An arginine on a helix of this bacterial DUF1249 domain-containing protein sits where both chains of an antibody Fv meet the target, offering a long stem to lie against and a charged tip to pair with.

Target sequence: MLPNILSDYLDRVEQAIQQCSNVYVERYEEEILTSKRANLRIRLRFNQTYLLEINEAIVVADNQLEFLDYRYHFQNEQNQLIFRYDSTPHFPNLPNFPYHKHLPDDVIASDKPEITQVLREAIEVLR

Starting Fv: VH: EVQLVQSGAEVKKPGESLKISCKGSGYTSSFYKIGWVRQMPGKGLEWMGYIFMFNSNTRYSEKFKVQVTISADKSISTAYLQWSSLKASDTAMYYCARRNIGTSKEYVFGVWGQGTLVTVSS VL: DIVMTQTPLSLSVTPGQPASISCRSSQSLLFLPDIYLLHWYLQKPGQSPQLLIYEASNRASGVPDRFSGSGSGTDFTLKISRVEAEDVGVYYCMQDLTEPYTFGQGTKVEIK

Here is the predicted structure of the unmutated complex.
Amino acid sequence: MLPNILSDYLDRVEQAIQQCSNVYVERYEEEILTSKRANLRIRLRFNQTYLLEINEAIVVADNQLEFLDYRYHFQNEQNQLIFRYDSTPHFPNLPNFPYHKHLPDDVIASDKPEITQVLREAIEVLR
Amino acid sequence: EVQLVQSGAEVKKPGESLKISCKGSGYTSSFYKIGWVRQMPGKGLEWMGYIFMFNSNTRYSEKFKVQVTISADKSISTAYLQWSSLKASDTAMYYCARRNIGTSKEYVFGVWGQGTLVTVSS
Amino acid sequence: DIVMTQTPLSLSVTPGQPASISCRSSQSLLFLPDIYLLHWYLQKPGQSPQLLIYEASNRASGVPDRFSGSGSGTDFTLKISRVEAEDVGVYYCMQDLTEPYTFGQGTKVEIK
């Protein structure tokens, strides 16, 4: 049995993806490790070509969700980066280390986005 | 910070061509869109279209699609709005606005130029 | 096209009093769960539009907390808790869910 906060979150992610048009779900994996720990791994194809990968390591602590790690990666049909958000400690001199966003021509500090914001950004690139 | 500076006011006659500009500064990425908005004298705001500076893709409101051309010169961070043959009904204030899609959470037209007044009369 | 209807079209307010502007869309502006693509702009006399509220309820950077936005679906409201002299101008709602992006007719706010 999952805590309500975790099950509600997983449901919200699924609803957001279901509302996207022209999206094919290649992978949708909710790996339940314990009653308070899950991995989320999703691969979405936009327009049958662009790829969005969504990876999160989630824990329930103190009746709150905590994200141990995350990676949201969006690329074109040539596997070239469009944007990526991650928490990998590669840029210690950026504000808000290790949280950052990659653009095709820059790397900037960024808080963790909600998945709905990531989906919006992917759609905005394609509009 | 981020700023958009438009070219100066224009006084034209019907049938003449015109190209007005919107130059951006204060940012390092081309991952944004520049939109154009018309405001006729005493009227509200009308979205005309945009250009995605990263790849030069354009989108037009159907109302304006055959009346104007939107373009850019990415090397100088400048977007353009162009008419091949002006009409008196093109008399308006024209604004450019920047829409972020990869550098902030504000996926809206949040930075606006000062406007370019175009007057078309005999 | 999505039609955006603002009410009232004109509003005279005594300084320090609240003001409320309604915006209705001809169809839902829901984009993704909890995201409505409805934005509010203020155009002060002789100036460019400036963003006040994005995605129905988020204040843009530098906007005073006396401005707030609310609403969902097709019905949205901008509130000014205490109108100040600098708040005069025309307020526009705007949707960017579906092209063409459209604005409301504007609401002119004046001080009595």

That arginine is target R120. Its helix also carries E121, E124 and V125, with R127 just beyond and a loop containing P104 and D105 nearby. Numbering runs sequentially along each chain, not by an antibody scheme. Every structure and effect on binding here is computed, and none is measured. Each variant is made from the best design so far, called the baseline, and compared with it.

Q: What happens when the starting Fv receives heavy-chain Y50D with light-chain L32Y and E55F?

A: The combination is predicted to be strongly deleterious. In the baseline, heavy-chain Y50 hydrogen-bonds to the target R127 backbone, light-chain L32 rests against target T116 and L119, and light-chain E55 forms a salt bridge with target R120. The variant cannot be placed reliably, so its contacts are unknown. Phenylalanine cannot supply that salt bridge, which may be part of the cost.

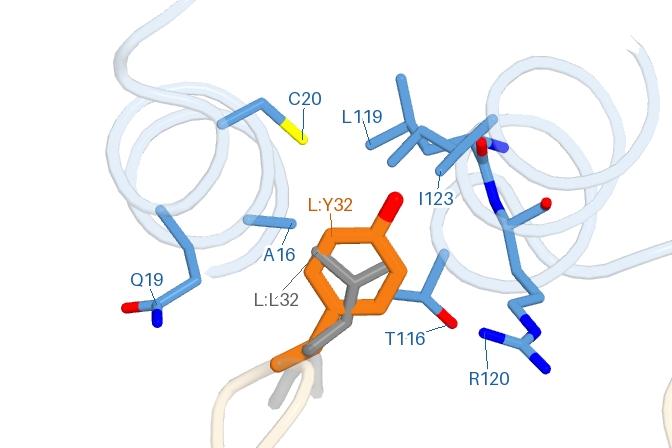
Light-chain L32Y near target T116, L119 and R120, with the old side chain gray, the new one orange and target residues blue. The close-ups each come from a single predicted structure, whose polar contacts are dashed; the text counts only contacts that most of the models share.

Q: How do heavy-chain I101N and T103Y fare in CDR-H3?

A: They are predicted to be deleterious. Heavy-chain I101 lies against target E124, while heavy-chain T103 only grazes target K101, L103 and I108. Asparagine may be a poor substitute for a nonpolar contact, but this pose is also too uncertain to interpret.

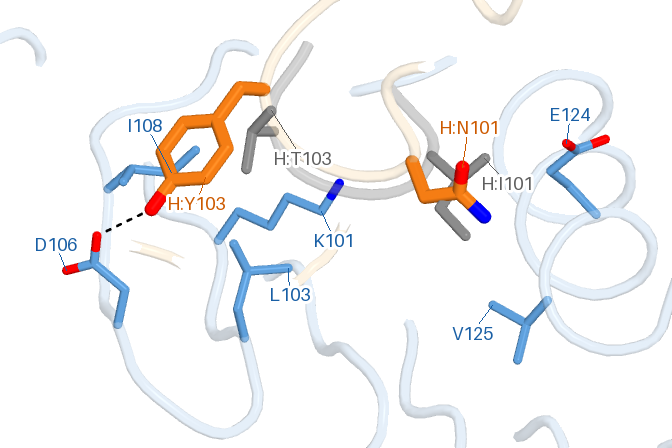
Heavy-chain I101N and T103Y with target K101, L103, I108 and E124.

Q: What about heavy-chain F31Y with light-chain L32I and P33G?

A: This variant is predicted to be strongly beneficial and becomes the baseline. In CDR-H1, phenylalanine lay against target I82, L103, P104 and V125. Tyrosine stays against L103 and P104 and adds a hydrogen bond to target E121, suiting a nonpolar patch with an acid at its edge.

In CDR-L1, isoleucine keeps target L119 and trades T116 for A16, Q19 and C20. Glycine gives up proline's packing but hydrogen-bonds through its backbone to target Q19. The gain comes despite lost heavy-chain hydrogen bonds from T28, S30 and Y107, and no single replacement can take the credit.

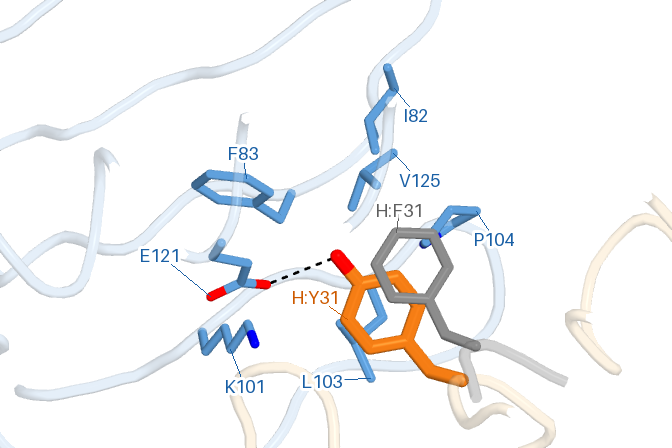
Heavy-chain F31Y among target I82, L103, P104, E121 and V125.

Q: What follows from heavy-chain K33Y and light-chain G33A?

A: The predicted effect is deleterious. Tyrosine preserves lysine's hydrogen bond to the target E124 backbone but loses the salt bridge to its side chain. Alanine retains glycine's backbone bond to target Q19. The missing charge pair is a plausible cause, though alanine may contribute.

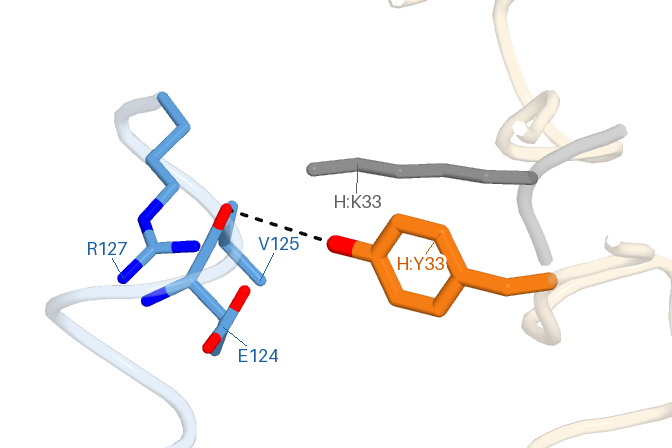
Heavy-chain K33Y beside target E124, V125 and R127.

Q: Suppose heavy-chain Y31F and light-chain I32L restore the starting residues. What results?

A: The reversal is predicted to be strongly deleterious. Phenylalanine occupies the nonpolar patch without bonding to target E121, and leucine shifts from target A16, Q19, C20 and L119 to R120 and I123. Heavy-chain K33 also loses its salt bridge. Since light-chain G33 remains, glycine alone does not reproduce the earlier gain: the tyrosine, the isoleucine or both appear to matter.

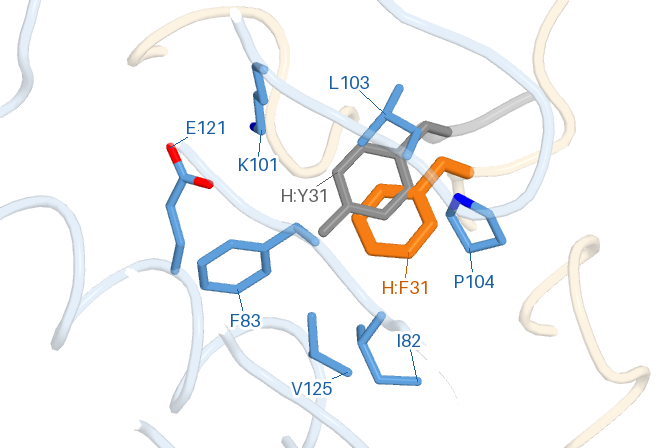
Heavy-chain Y31F among target I82, L103, P104, E121 and V125.

Q: How does the baseline respond to light-chain F31Y and G33A?

A: This pair is predicted to be deleterious. Either ring lies against target R120 and I123, and the added hydroxyl finds no target partner. Alanine here loses the bond to target Q19, and the salt bridge from heavy-chain K33 disappears. Both variants containing G33A fall behind, hinting that this loop prefers glycine's flexibility, although neither isolates it.

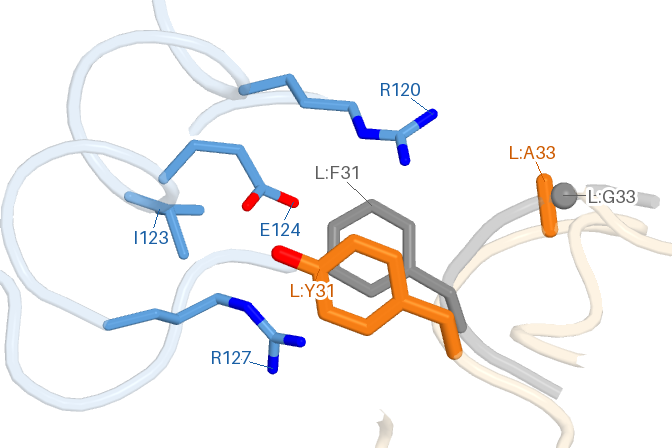
Light-chain F31Y and G33A with target R120 and I123, the old binder overlaid on the new pose.

Q: What is the effect of heavy-chain I101G with light-chain L30W and D96F?

A: Together they are predicted to be deleterious. Glycine surrenders isoleucine's packing against target E121 and E124. Tryptophan makes fuller contact with target Q19 than leucine did, and phenylalanine keeps the backbone bond to target R127. The cost may lie in the lost packing or in removing an acid near the target's arginines.

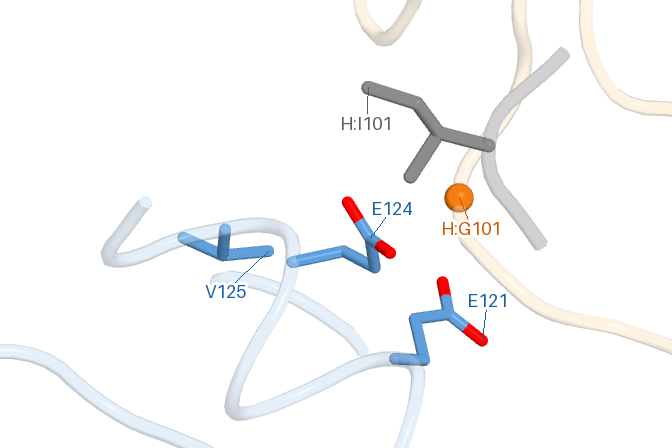
Heavy-chain I101G beside target E121, E124 and V125.

Q: What does heavy-chain Y107I do alone?

A: It is predicted to be beneficial, and the baseline now includes it. Isoleucine keeps tyrosine's backbone bond and packing with target R120 while also reaching E121 and E124. A compact, branched side chain seems to fit better along the carbon stems of these charged residues. Elsewhere, heavy-chain Y31 meets target V125, and heavy-chain I101 and S104 gain hydrogen bonds to target K101 and Y85, respectively.

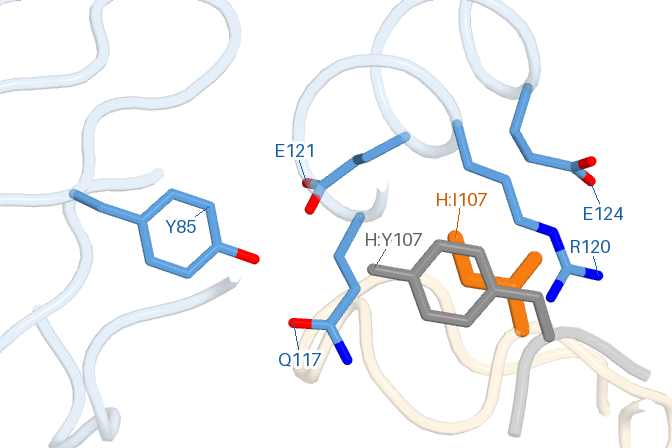
Heavy-chain Y107I against target R120, E121 and E124.

Q: How do heavy-chain K33Y and I107Y compare with this baseline?

A: They are predicted to be strongly deleterious. Heavy-chain Y33 merely brushes target E124 and V125, losing lysine's salt bridge and hydrogen bond. Heavy-chain Y107 reaches target Y85 and Q117 but leaves E124. Undoing the preceding gain while loosening the hold on target E124 probably accounts for the drop.

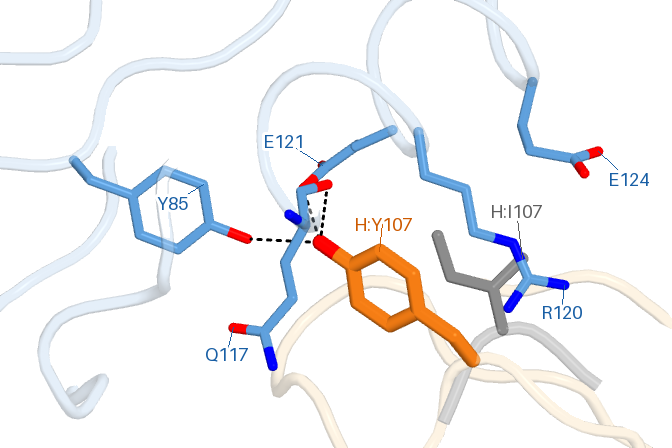
Heavy-chain I107Y with target Y85, Q117, R120, E121 and E124.

Q: What comes of heavy-chain T103V and S104N?

A: The prediction is neutral, so the baseline stays. Valine, like threonine, only skims target K101. Asparagine gives up serine's hydrogen bond to target Y85 and its contact with Q117 and E121, suggesting that these interactions contribute little.

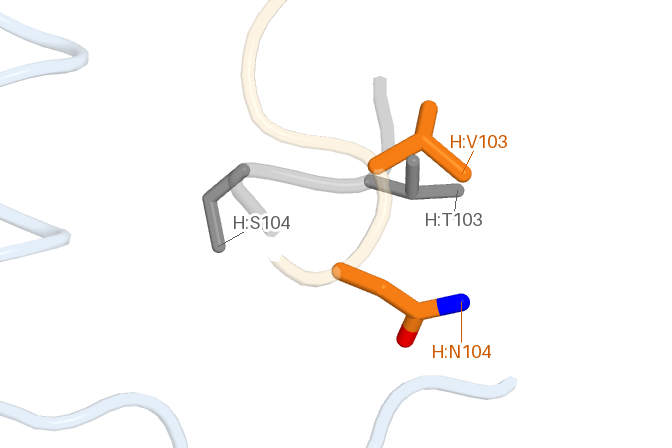
Heavy-chain T103V and S104N, the old binder overlaid on the new pose, with no target residue near enough to draw.

Q: And the larger replacements, heavy-chain T103L and S104R?

A: These too are predicted to be neutral and are not kept. Leucine lightly touches target K101, L103 and I108, while arginine finds no lasting partner. This stretch of CDR-H3 appears peripheral enough to accept changes in size and charge.

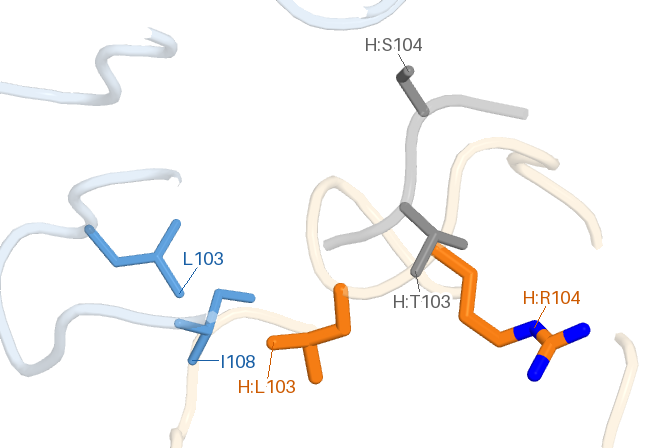
Heavy-chain T103L and S104R near target L103 and I108, the old binder overlaid on the new pose.

Q: What changes with heavy-chain S104T and K105R?

A: The variant is predicted to be neutral, leaving the baseline in place. Where lysine leaned on target Q117, arginine hydrogen-bonds to Q117 and the D111 backbone and rests against P113. Threonine loses serine's contacts. The gains and losses may cancel, or both may be minor.

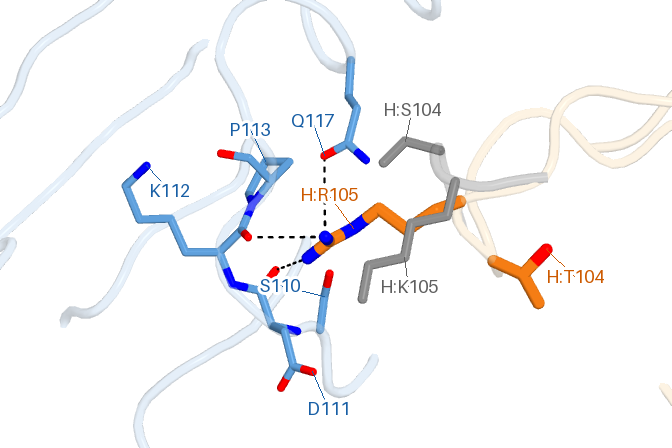
Heavy-chain S104T and K105R near target D111, P113 and Q117, the old binder overlaid on the new pose.

Q: How do heavy-chain K33Y, K105E and I107P act together?

A: A strongly deleterious effect is predicted. Tyrosine loses the salt bridge to target E124, glutamate leaves target Q117, and proline holds target R120 but no longer covers E121 or E124. Every variant with K33Y has fallen behind, which points to the lysine's value, though other replacements always accompany it.

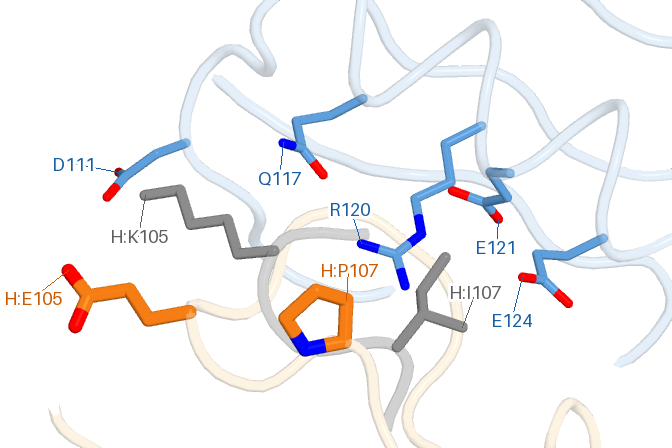
Heavy-chain I107P and K105E with target Q117, R120, E121 and E124.

Q: What do heavy-chain F54L and I101P produce?

A: The pair is predicted to be beneficial and is carried into the baseline. In CDR-H2, leucine maintains phenylalanine's contact with target P104. Proline keeps isoleucine's backbone bond to target K101 and its packing against E121 and E124, and adds V125. Its ring may also steady CDR-H3, but the two replacements cannot be separated. Heavy-chain S30 regains its backbone bond to target D105, while heavy-chain G102 and S104 lose their hydrogen bonds.

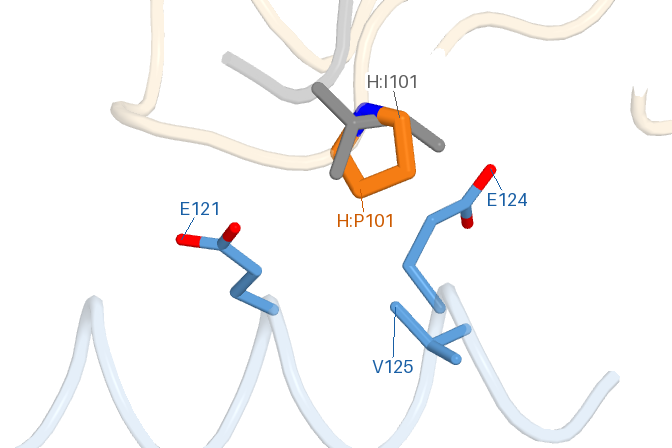
Heavy-chain I101P against target E121, E124 and V125.

Q: Where do heavy-chain G102S and light-chain Y36N lead?

A: They are predicted to be deleterious. Their own contacts do not explain why: glycine and serine both just graze target Y85, K101 and E121, and neither light-chain residue steadily touches the target. The effect may be indirect, since light-chain I32 leaves target A16 and heavy-chain K33 loses its packing against target E124.

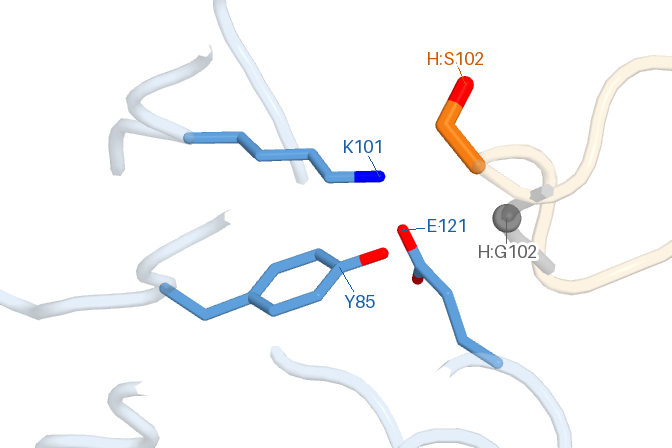
Heavy-chain G102S near target Y85, K101 and E121.

Q: What is expected from heavy-chain L54W and G102R with light-chain D96S?

A: This set is predicted to be strongly deleterious. Tryptophan keeps target P104 and adds I82. Arginine gains a backbone bond to target Y85 and contact with I108, but brings positive charge close to target K101. Serine keeps the backbone bond to target R127 while losing aspartate's salt bridge with R120. Poorer charge matching plausibly outweighs the added contacts.

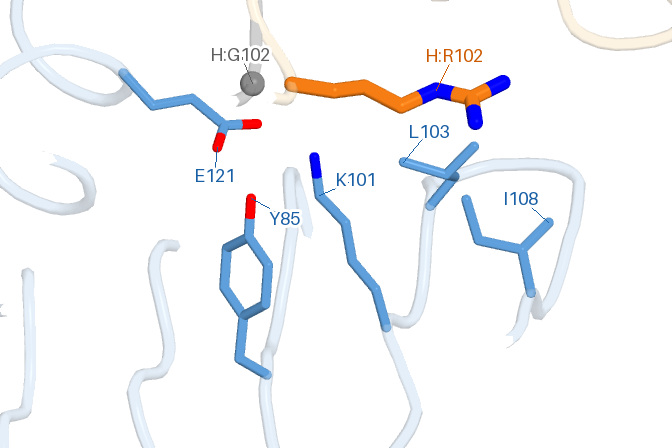
Heavy-chain G102R among target Y85, K101, L103 and I108.

The best design overall carries heavy-chain F31Y, F54L, I101P and Y107I with light-chain L32I and P33G. Together these are predicted to be strongly beneficial relative to the start, and the interface is modelled with confidence.

Final Fv: VH: EVQLVQSGAEVKKPGESLKISCKGSGYTSSYYKIGWVRQMPGKGLEWMGYIFMLNSNTRYSEKFKVQVTISADKSISTAYLQWSSLKASDTAMYYCARRNPGTSKEIVFGVWGQGTLVTVSS VL: DIVMTQTPLSLSVTPGQPASISCRSSQSLLFIGDIYLLHWYLQKPGQSPQLLIYEASNRASGVPDRFSGSGSGTDFTLKISRVEAEDVGVYYCMQDLTEPYTFGQGTKVEIK

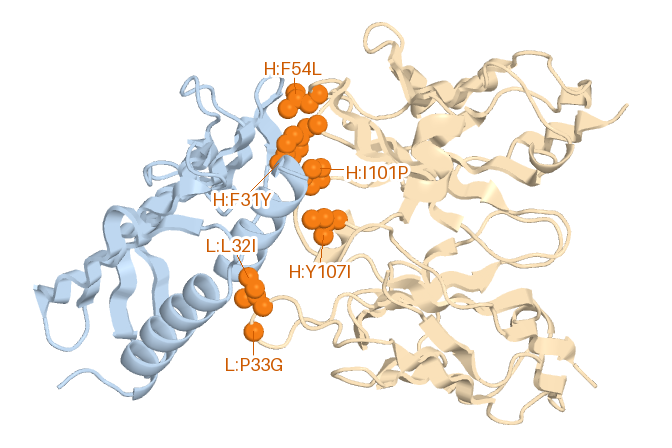
The whole final complex, with the target pale blue, the binder pale orange and side chains that differ from the start as orange spheres.

The predictions favor a binder that covers the stems of target R120, E121 and E124 with compact nonpolar side chains and gives their tips polar partners. Isoleucine at heavy-chain 107 is the only choice supported by a lone replacement, and proline at heavy-chain 101 fits the same pattern. Heavy-chain K33 and R99 supply positive charge for target E124, light-chain E55 and D96 supply negative charge for target R120, and heavy-chain Y31 offers a ring for the patch around target L103 and a hydroxyl for E121.

Around that core, the favored design has leucine at heavy-chain 54 against target P104, phenylalanine at light-chain 31 against target R120 and I123, and isoleucine and glycine at light-chain 32 and 33 beside target Q19. Heavy-chain 103 to 105 tolerate the replacements tried, with no predicted gain. Judging from combined replacements, the predictions disfavor removing the salt bridges, putting glycine or asparagine at heavy-chain 101, and enlarging the glycines at heavy-chain 102 or light-chain 33.